Biochemist: The target is a Tetratrico peptide repeat group 5 domain-containing protein from Gemmatimonadales.

Target sequence: MEAELRGNTDDHRLHGSLGIAYAGLGRKDDAVREAKLGVELMPVERNAFDGIYRVEDLARVYAMVGEHEAAIDQLDYLLSIPGQISVPLLRIDPTWDALSENPRFQALLAKYDQPSE

Starting minibinder: MKRKSRFVSDILEDSEIRKIFLSILKEEGLSLRKLVVNGKVFYFLFDEKNGRIVYWEESDDPDLLDDEDYIVVNQ

Here is the predicted structure of the unmutated complex.
């Protein structure tokens, strides 16, 4: 029953959201696996408009499960390309509060704390 | 500046994928809940077994979907 529903599992949006749900449950390996699958199913090079949201999902999962350096890696990438992520948004979204004491995160904010071109 | 909810809006815009997601959440003991307070809308995942919020986000679209698949609280 639920296995049959999971059989339609090639939608990138589903896997990004499942990653976040599993991260919230504390199921780190499941969370990372699902969020990475979301990125693989909609890579940024195929479609940047949709793909950047899967990378953001992965960054959120990493932050939620305590993989702070991996989260920062994804955020640095997102800030380096056109998209919806910005330093002001990183300051107000409570997801990133887990990174607030990390010196590398603070350096990341300073690096991109300028208007996007 | 408004930012679209990525968690709720991505899933709720496609009814087939939404149903699959909600079914999986139910199997994992999670429910999707909506809280409206002081004109602000929050969507959150609730762990029914442990009685706690495991993830939440504010939405800038309070009428995104009138979906009975989630529980409205604090109404």
């Amino acid at each position: 029953m639920e296995a049959e529903l999971r059989g339609n599992t090639d939608d990138h949006r589903l896997h990004g959201s499942l990653g976040i749900a599993y991260a919230g449950l504390g199921r780190k390996d499941d969370a990372v696996r699902e969020a990475k699958l979301g990125v693989e199913l909609m890579p940024v090079e195929r479609n940047a408009f949709d793909g950047i949201y899967r990378v953001e999902d992965l960054a959120r999962v990493y932050a939620m499960v305590g993989e702070h350096e991996a989260a920062i890696d994804q955020l640095d990438y997102l800030l380096s390309i056109p998209g919806q992520i910005s330093v002001p948004l990183l300051r107000i979204d409570p997801t990133w509060d887990a990174l607030s004491e990390n010196p590398r995160f603070q350096a990341l904010l300073a690096k991109y704390d300028q208007p996007s071109e | 500046m408004k930012r679209k909810s990525r968690f709720v809006s991505d899933i709720l815009e496609d009814s087939e994928i939404r149903k699959i997601f909600l079914s999986i959440l139910k199997e994992e003991g999670l429910s999707l809940r909506k809280l409206v307070v002081n004109g602000k809308v929050f969507y959150f995942l609730f762990d029914e077994k442990n009685g706690r919020i495991v993830y939440w986000e504010e939405s800038d679209d309070p009428d995104l979907l009138d979906d009975e698949d989630y529980i409205v609280v604090n109404q």

Structural biologist: All structures and binding outcomes here are computed predictions, not measurements.

Biochemist: Binder E27 has no steady contact, while E28 rests on target Y22 and forms a salt bridge with R27. Is the binder predicted to bind better or worse after E27K and E28N?

Structural biologist: Neither; predicted binding is similar, so the starting design stays the running best. N28 hydrogen-bonds to target R27 and touches L25, perhaps making up for the salt bridge.

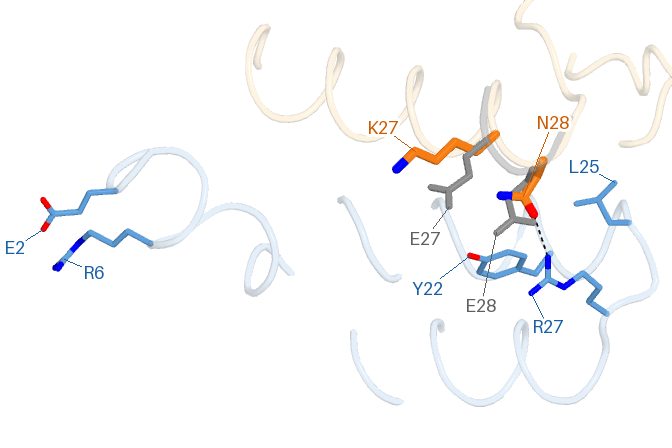
E27K and E28N near target Y22, L25 and R27, with old side chains gray, new ones orange and target residues blue. Here and below, any dashes link polar atoms that lie close in one sampled model; some don't hold up in repeat predictions, and the text doesn't count them.

Biochemist: Binder Y55 lies against target I20 and M64. Might a candidate with E28Y and Y55K be expected to bind more poorly?

Structural biologist: Yes, far poorer binding is expected, with no reliable placement on the target. Lysine may suit that hydrophobic patch badly, though either substitution could be responsible.

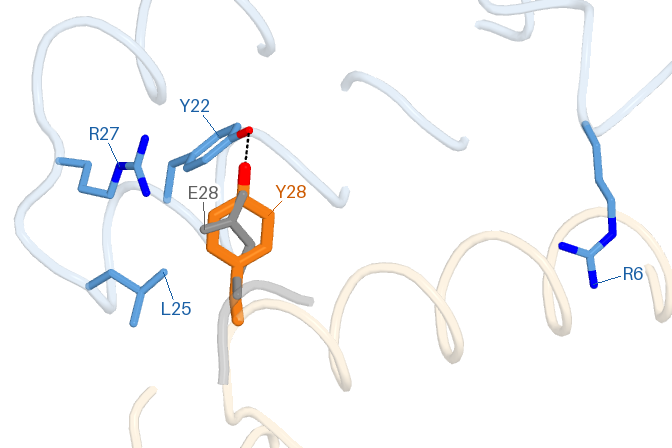
E28Y near target Y22, L25 and R27.

Biochemist: Binder R6 touches target Y53, near the like charge of R54; S23 has no steady partner. After R6D and S23Q, how well is it predicted to bind?

Structural biologist: Probably about as well as before. Neither new residue makes lasting contact, so the arginine looks dispensable.

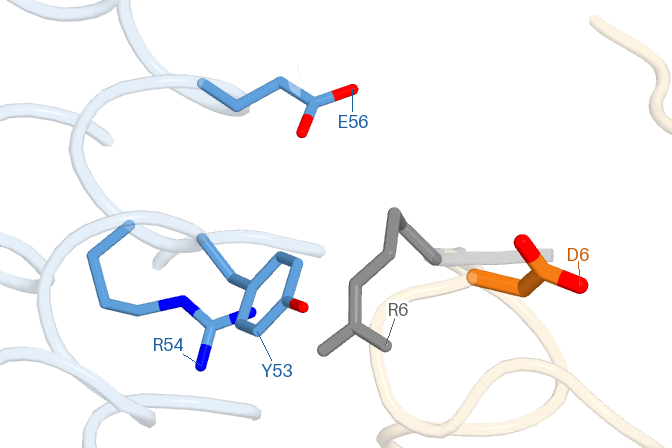
R6D near target Y53, R54 and E56.

Biochemist: Binder E16 grazes target N8, and I24 meets L18. Do E16P and I24L weaken or strengthen the modelled grip?

Structural biologist: The predicted grip is essentially unchanged. P16 has no steady contact. L24 reaches target L14 as well as L18, but binder I17 loses L14, perhaps cancelling the gain.

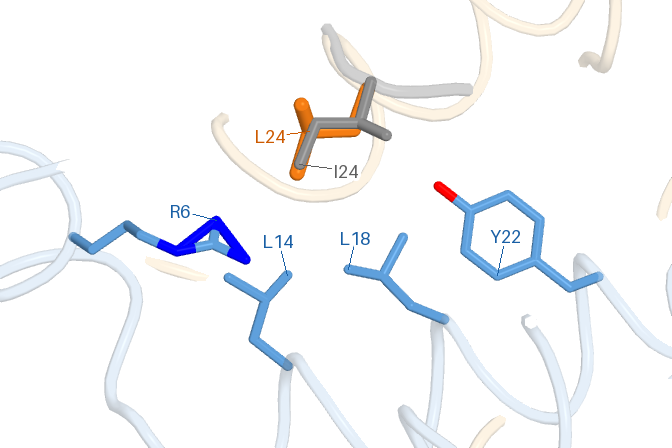
I24L near target L14, L18 and Y22.

Biochemist: Binder V54 sits against target G24. How does V54I, with E27W at that contact-free position, change the computed affinity?

Structural biologist: It probably leaves it unchanged. The binder shifts, and neither new side chain finds a steady partner, so the extra bulk apparently adds nothing.

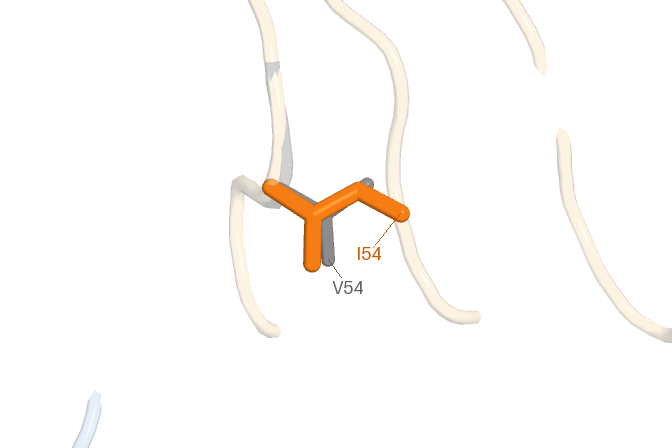
V54I, with the old binder overlaid on the new pose.

Biochemist: Is it expected to bind better or worse with R6S and E16S, replacing the residues beside target Y53 and N8?

Structural biologist: Neither, predicted binding is similar. S6 hydrogen-bonds to target D57, possibly offsetting the lost Y53 contact, while S16 holds nothing. The starting design remains the running best.

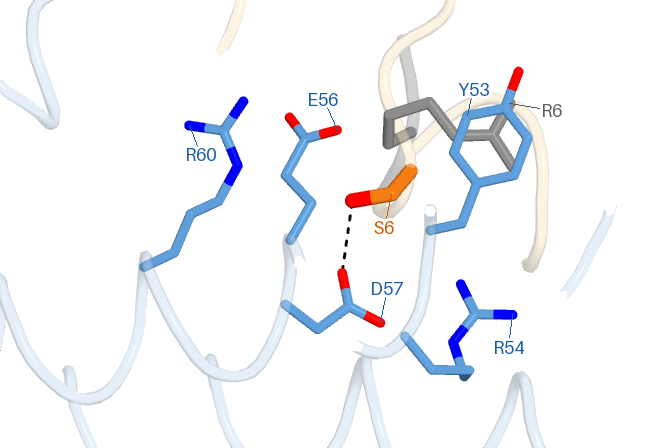
R6S near target Y53, R54 and D57.

Biochemist: Binder L30 touches target L25, near where E28 meets Y22 and R27. Might E28L with L30F be expected to bind more poorly?

Structural biologist: Yes, poorer binding is expected. L28 contacts target Y22 and L25, and F30 contacts A21 and L25. However, the salt bridge goes, binder I17 loses target L14, and binder Y55 loses M64. The larger ring may disturb the fit, but its effect isn't isolated.

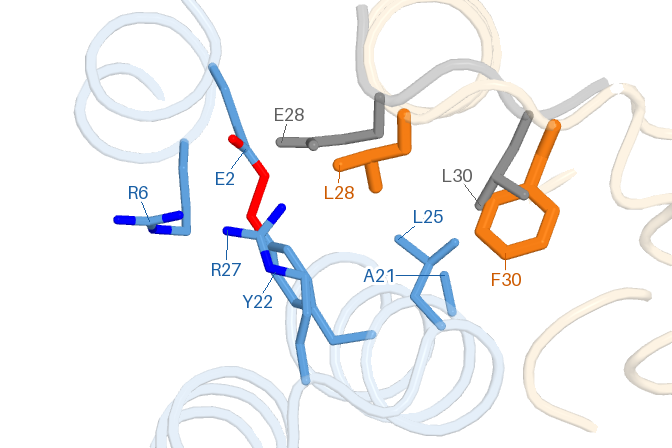
E28L and L30F near target A21, Y22, L25 and R27.

Biochemist: Binder loop residues K4 and S9 have no steady contacts. After K4Y and S9L, how well is it predicted to bind?

Structural biologist: Probably better than before, making this the running best. Y4 lies against target Q84 and L89. L9 takes over target S17 and I20 from binder F7, and binder V8 gains target R60. The loop seems to rearrange and bury more nonpolar surface, though I can't divide the credit.

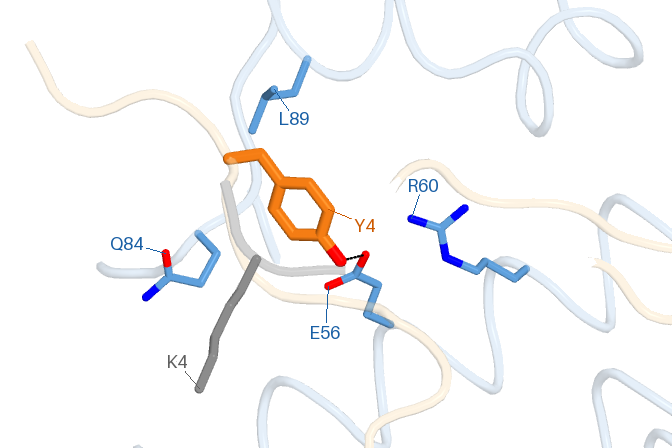
K4Y near target Q84 and L89, with the old binder overlaid on the new pose.

Biochemist: Binder R6 now touches target Y53 and pairs with E56, L9 covers S17 and I20, and D14 forms a salt bridge with R13. Do R6Y, L9I and D14N weaken or strengthen the modelled grip?

Structural biologist: They are predicted to weaken it greatly, leaving no dependable pose. Removing two salt bridges while reshaping the side chain at 9 may be too much together.

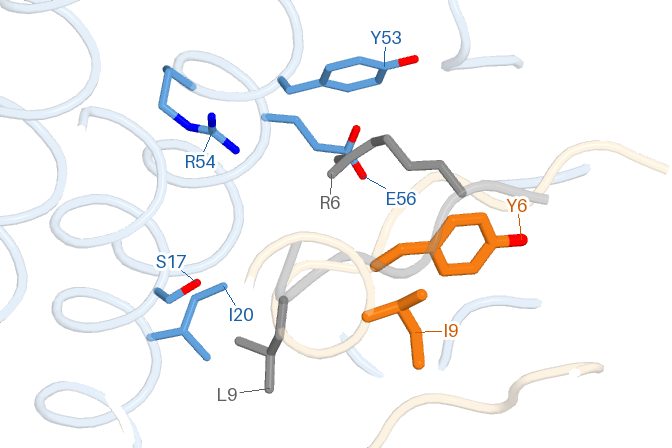
R6Y and L9I near target S17, I20 and Y53, overlaid on the earlier pose.

Biochemist: Binder F7 is now free, I20 touches target N8, and E28 hydrogen-bonds to Y22 and pairs with R27. How do F7I, I20L and E28I change the predicted affinity?

Structural biologist: They probably raise it, and this becomes the running best. I7 has no steady contact, and L20 only brushes target T9 and L14. I28 nestles against target Y22 and L25, suggesting that well-fitted nonpolar contact can outweigh the salt bridge, though three residues change at once.

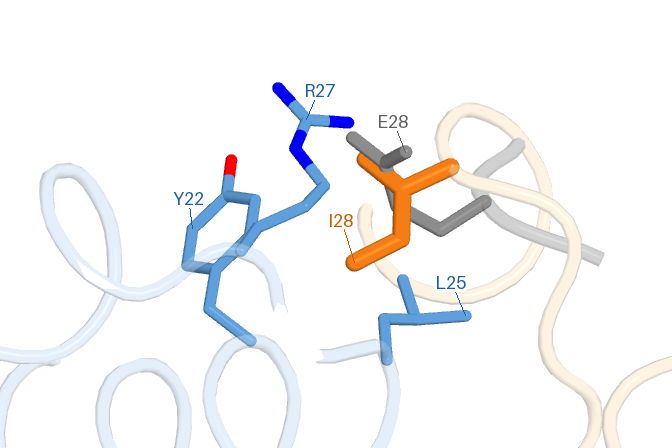
E28I near target Y22, L25 and R27.

Biochemist: Binder L35, F44 and W56 have no steady target contacts here. Is the binder predicted to bind better or worse after L35I, F44Y and W56A?

Structural biologist: Neither, similar binding is expected. The replacements also stay off the interface, which probably explains it. The running best stands.

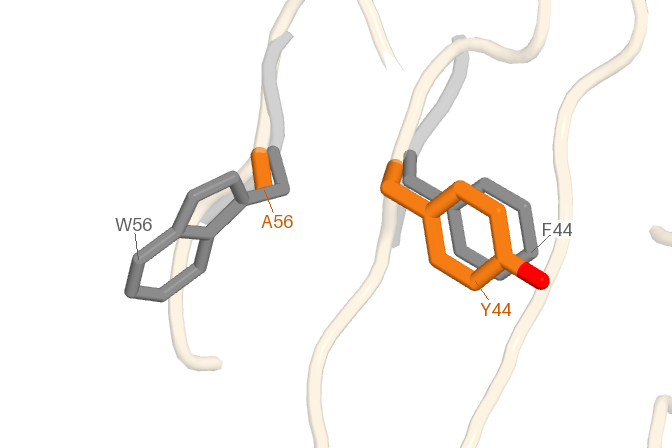
F44Y and W56A, with no target residue close enough to draw.

Biochemist: Binder R6 touches target Y53, L20 skims T9 and L14, and L30 covers A21 and L25. Might a candidate with R6W, L20Q and L30F be expected to bind more poorly?

Structural biologist: Yes, much poorer binding is expected, and the binder's position becomes uncertain. Two bulkier aromatics might crowd the interface, but I can't single out a cause.

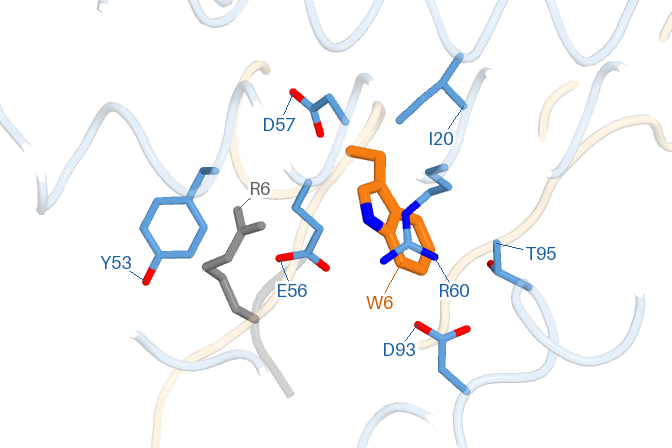
R6W near target Y53, E56 and D57, overlaid on the earlier pose.

Biochemist: Binder L9 rests on target S17 and I20, while binder L45 touches A21 and binder L25 just reaches it. After L9G, L25F and L45I, how well is it predicted to bind?

Structural biologist: Probably far less well, with no convincing pose. Glycine removes the side chain at 9 and may loosen the loop; the other substitutions could upset the packing around target A21.

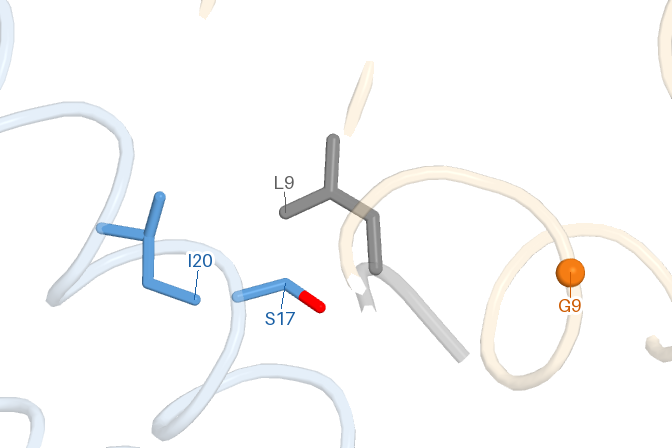
L9G near target S17 and I20, overlaid on the earlier pose.

Biochemist: Binder I28 contacts target Y22 and L25, and L35 is off the interface. Do I28E and L35I weaken or strengthen the modelled grip?

Structural biologist: They weaken the predicted grip. E28 regains its bonds to target Y22 and R27 but misses L25. Since L35I appears in an earlier, neutral candidate, losing isoleucine at 28 is the likelier cause. An exposed salt bridge often gains little because water competes for both charges.

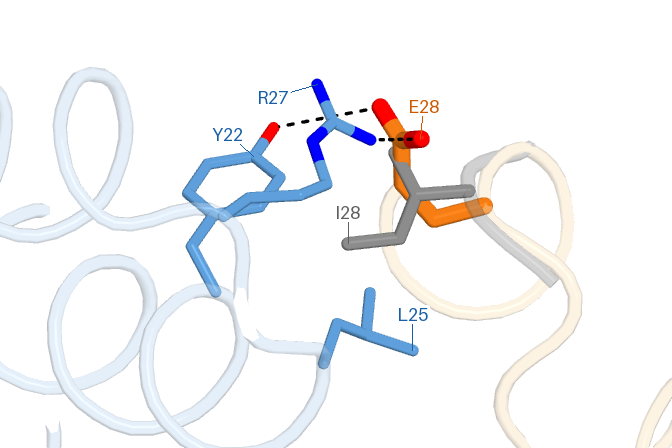
I28E near target Y22, L25 and R27.

Biochemist: Binder F21 sits on target L14, S17 and L18, while L20 barely reaches T9 and L14, and R52 grazes G24. How do L20D, F21P and R52I change the computed affinity?

Structural biologist: They probably lower it sharply; no trustworthy pose emerges. Proline removes a central aromatic and may break the helix, while aspartate brings charge near a hydrophobic patch.

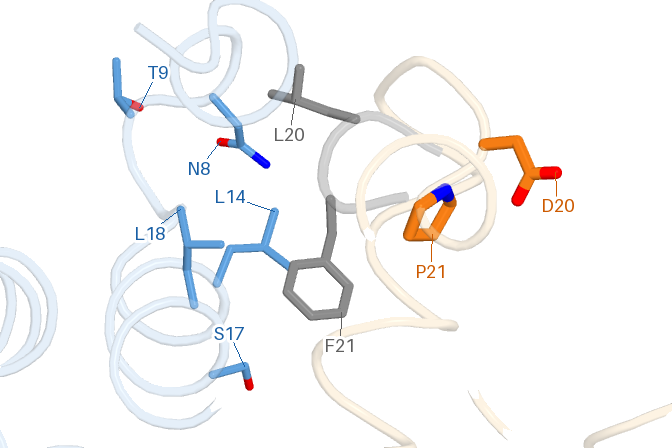
L20D and F21P near target L14, S17 and L18.

Biochemist: Binder D10 touches target R13 and pairs with R54, L9 meets S17 and I20, and L30 meets A21 and L25. Is the binder expected to bind better or worse after L9I, D10Y and L30F?

Structural biologist: Much worse, the predictions suggest, with no settled binding mode. Tyrosine cannot keep that salt bridge. L9I and L30F also recur in other candidates predicted to be weaker, though never alone.

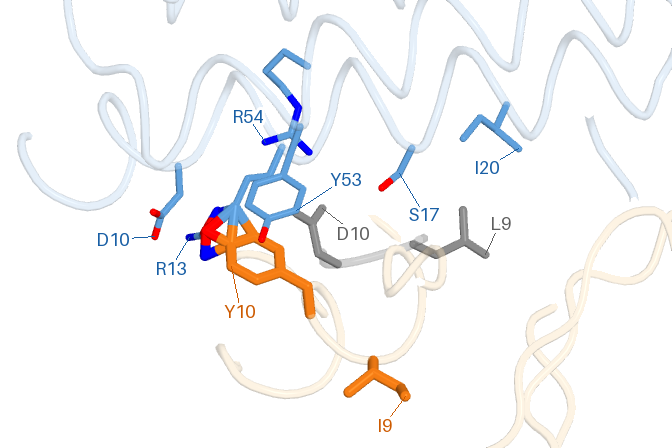
L9I and D10Y near target R13, S17, I20 and R54.

Biochemist: Which design comes out best overall?

Structural biologist: The one carrying K4Y, F7I, S9L, I20L and E28I. It is predicted to bind far better than the start, with a confidently modelled interface.

Final sequence: MKRYSRIVLDILEDSEIRKLFLSILKEIGLSLRKLVVNGKVFYFLFDEKNGRIVYWEESDDPDLLDDEDYIVVNQ

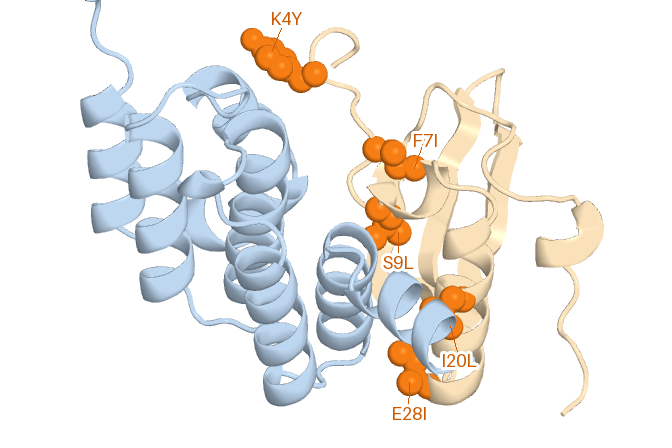
The final complex, with the target pale blue, the binder pale orange and side chains that differ from the start as orange spheres.

Biochemist: What does this target want from a binder?

Structural biologist: The predictions favor nonpolar cover along the target helix from L14 to L25, supplied by binder L9, I11, F21, I24, I28, L30 and L45. Binder Y55 covers target I20 and M64, and Y4 reaches L89. Acidic binder residues D10 and D14 complement target R54 and R13, whereas at 28 isoleucine seems preferable to glutamate.

Shape appears to matter as well as hydrophobicity, so keep leucine at 9 and 30. Position 6 tolerates aspartate or serine, while changes off the interface offer little. Be wary of aromatics at 6, 28 or 30, proline at 21, lysine at 55 and losing the loop's aspartates, remembering that each of these warnings comes from candidates with several substitutions.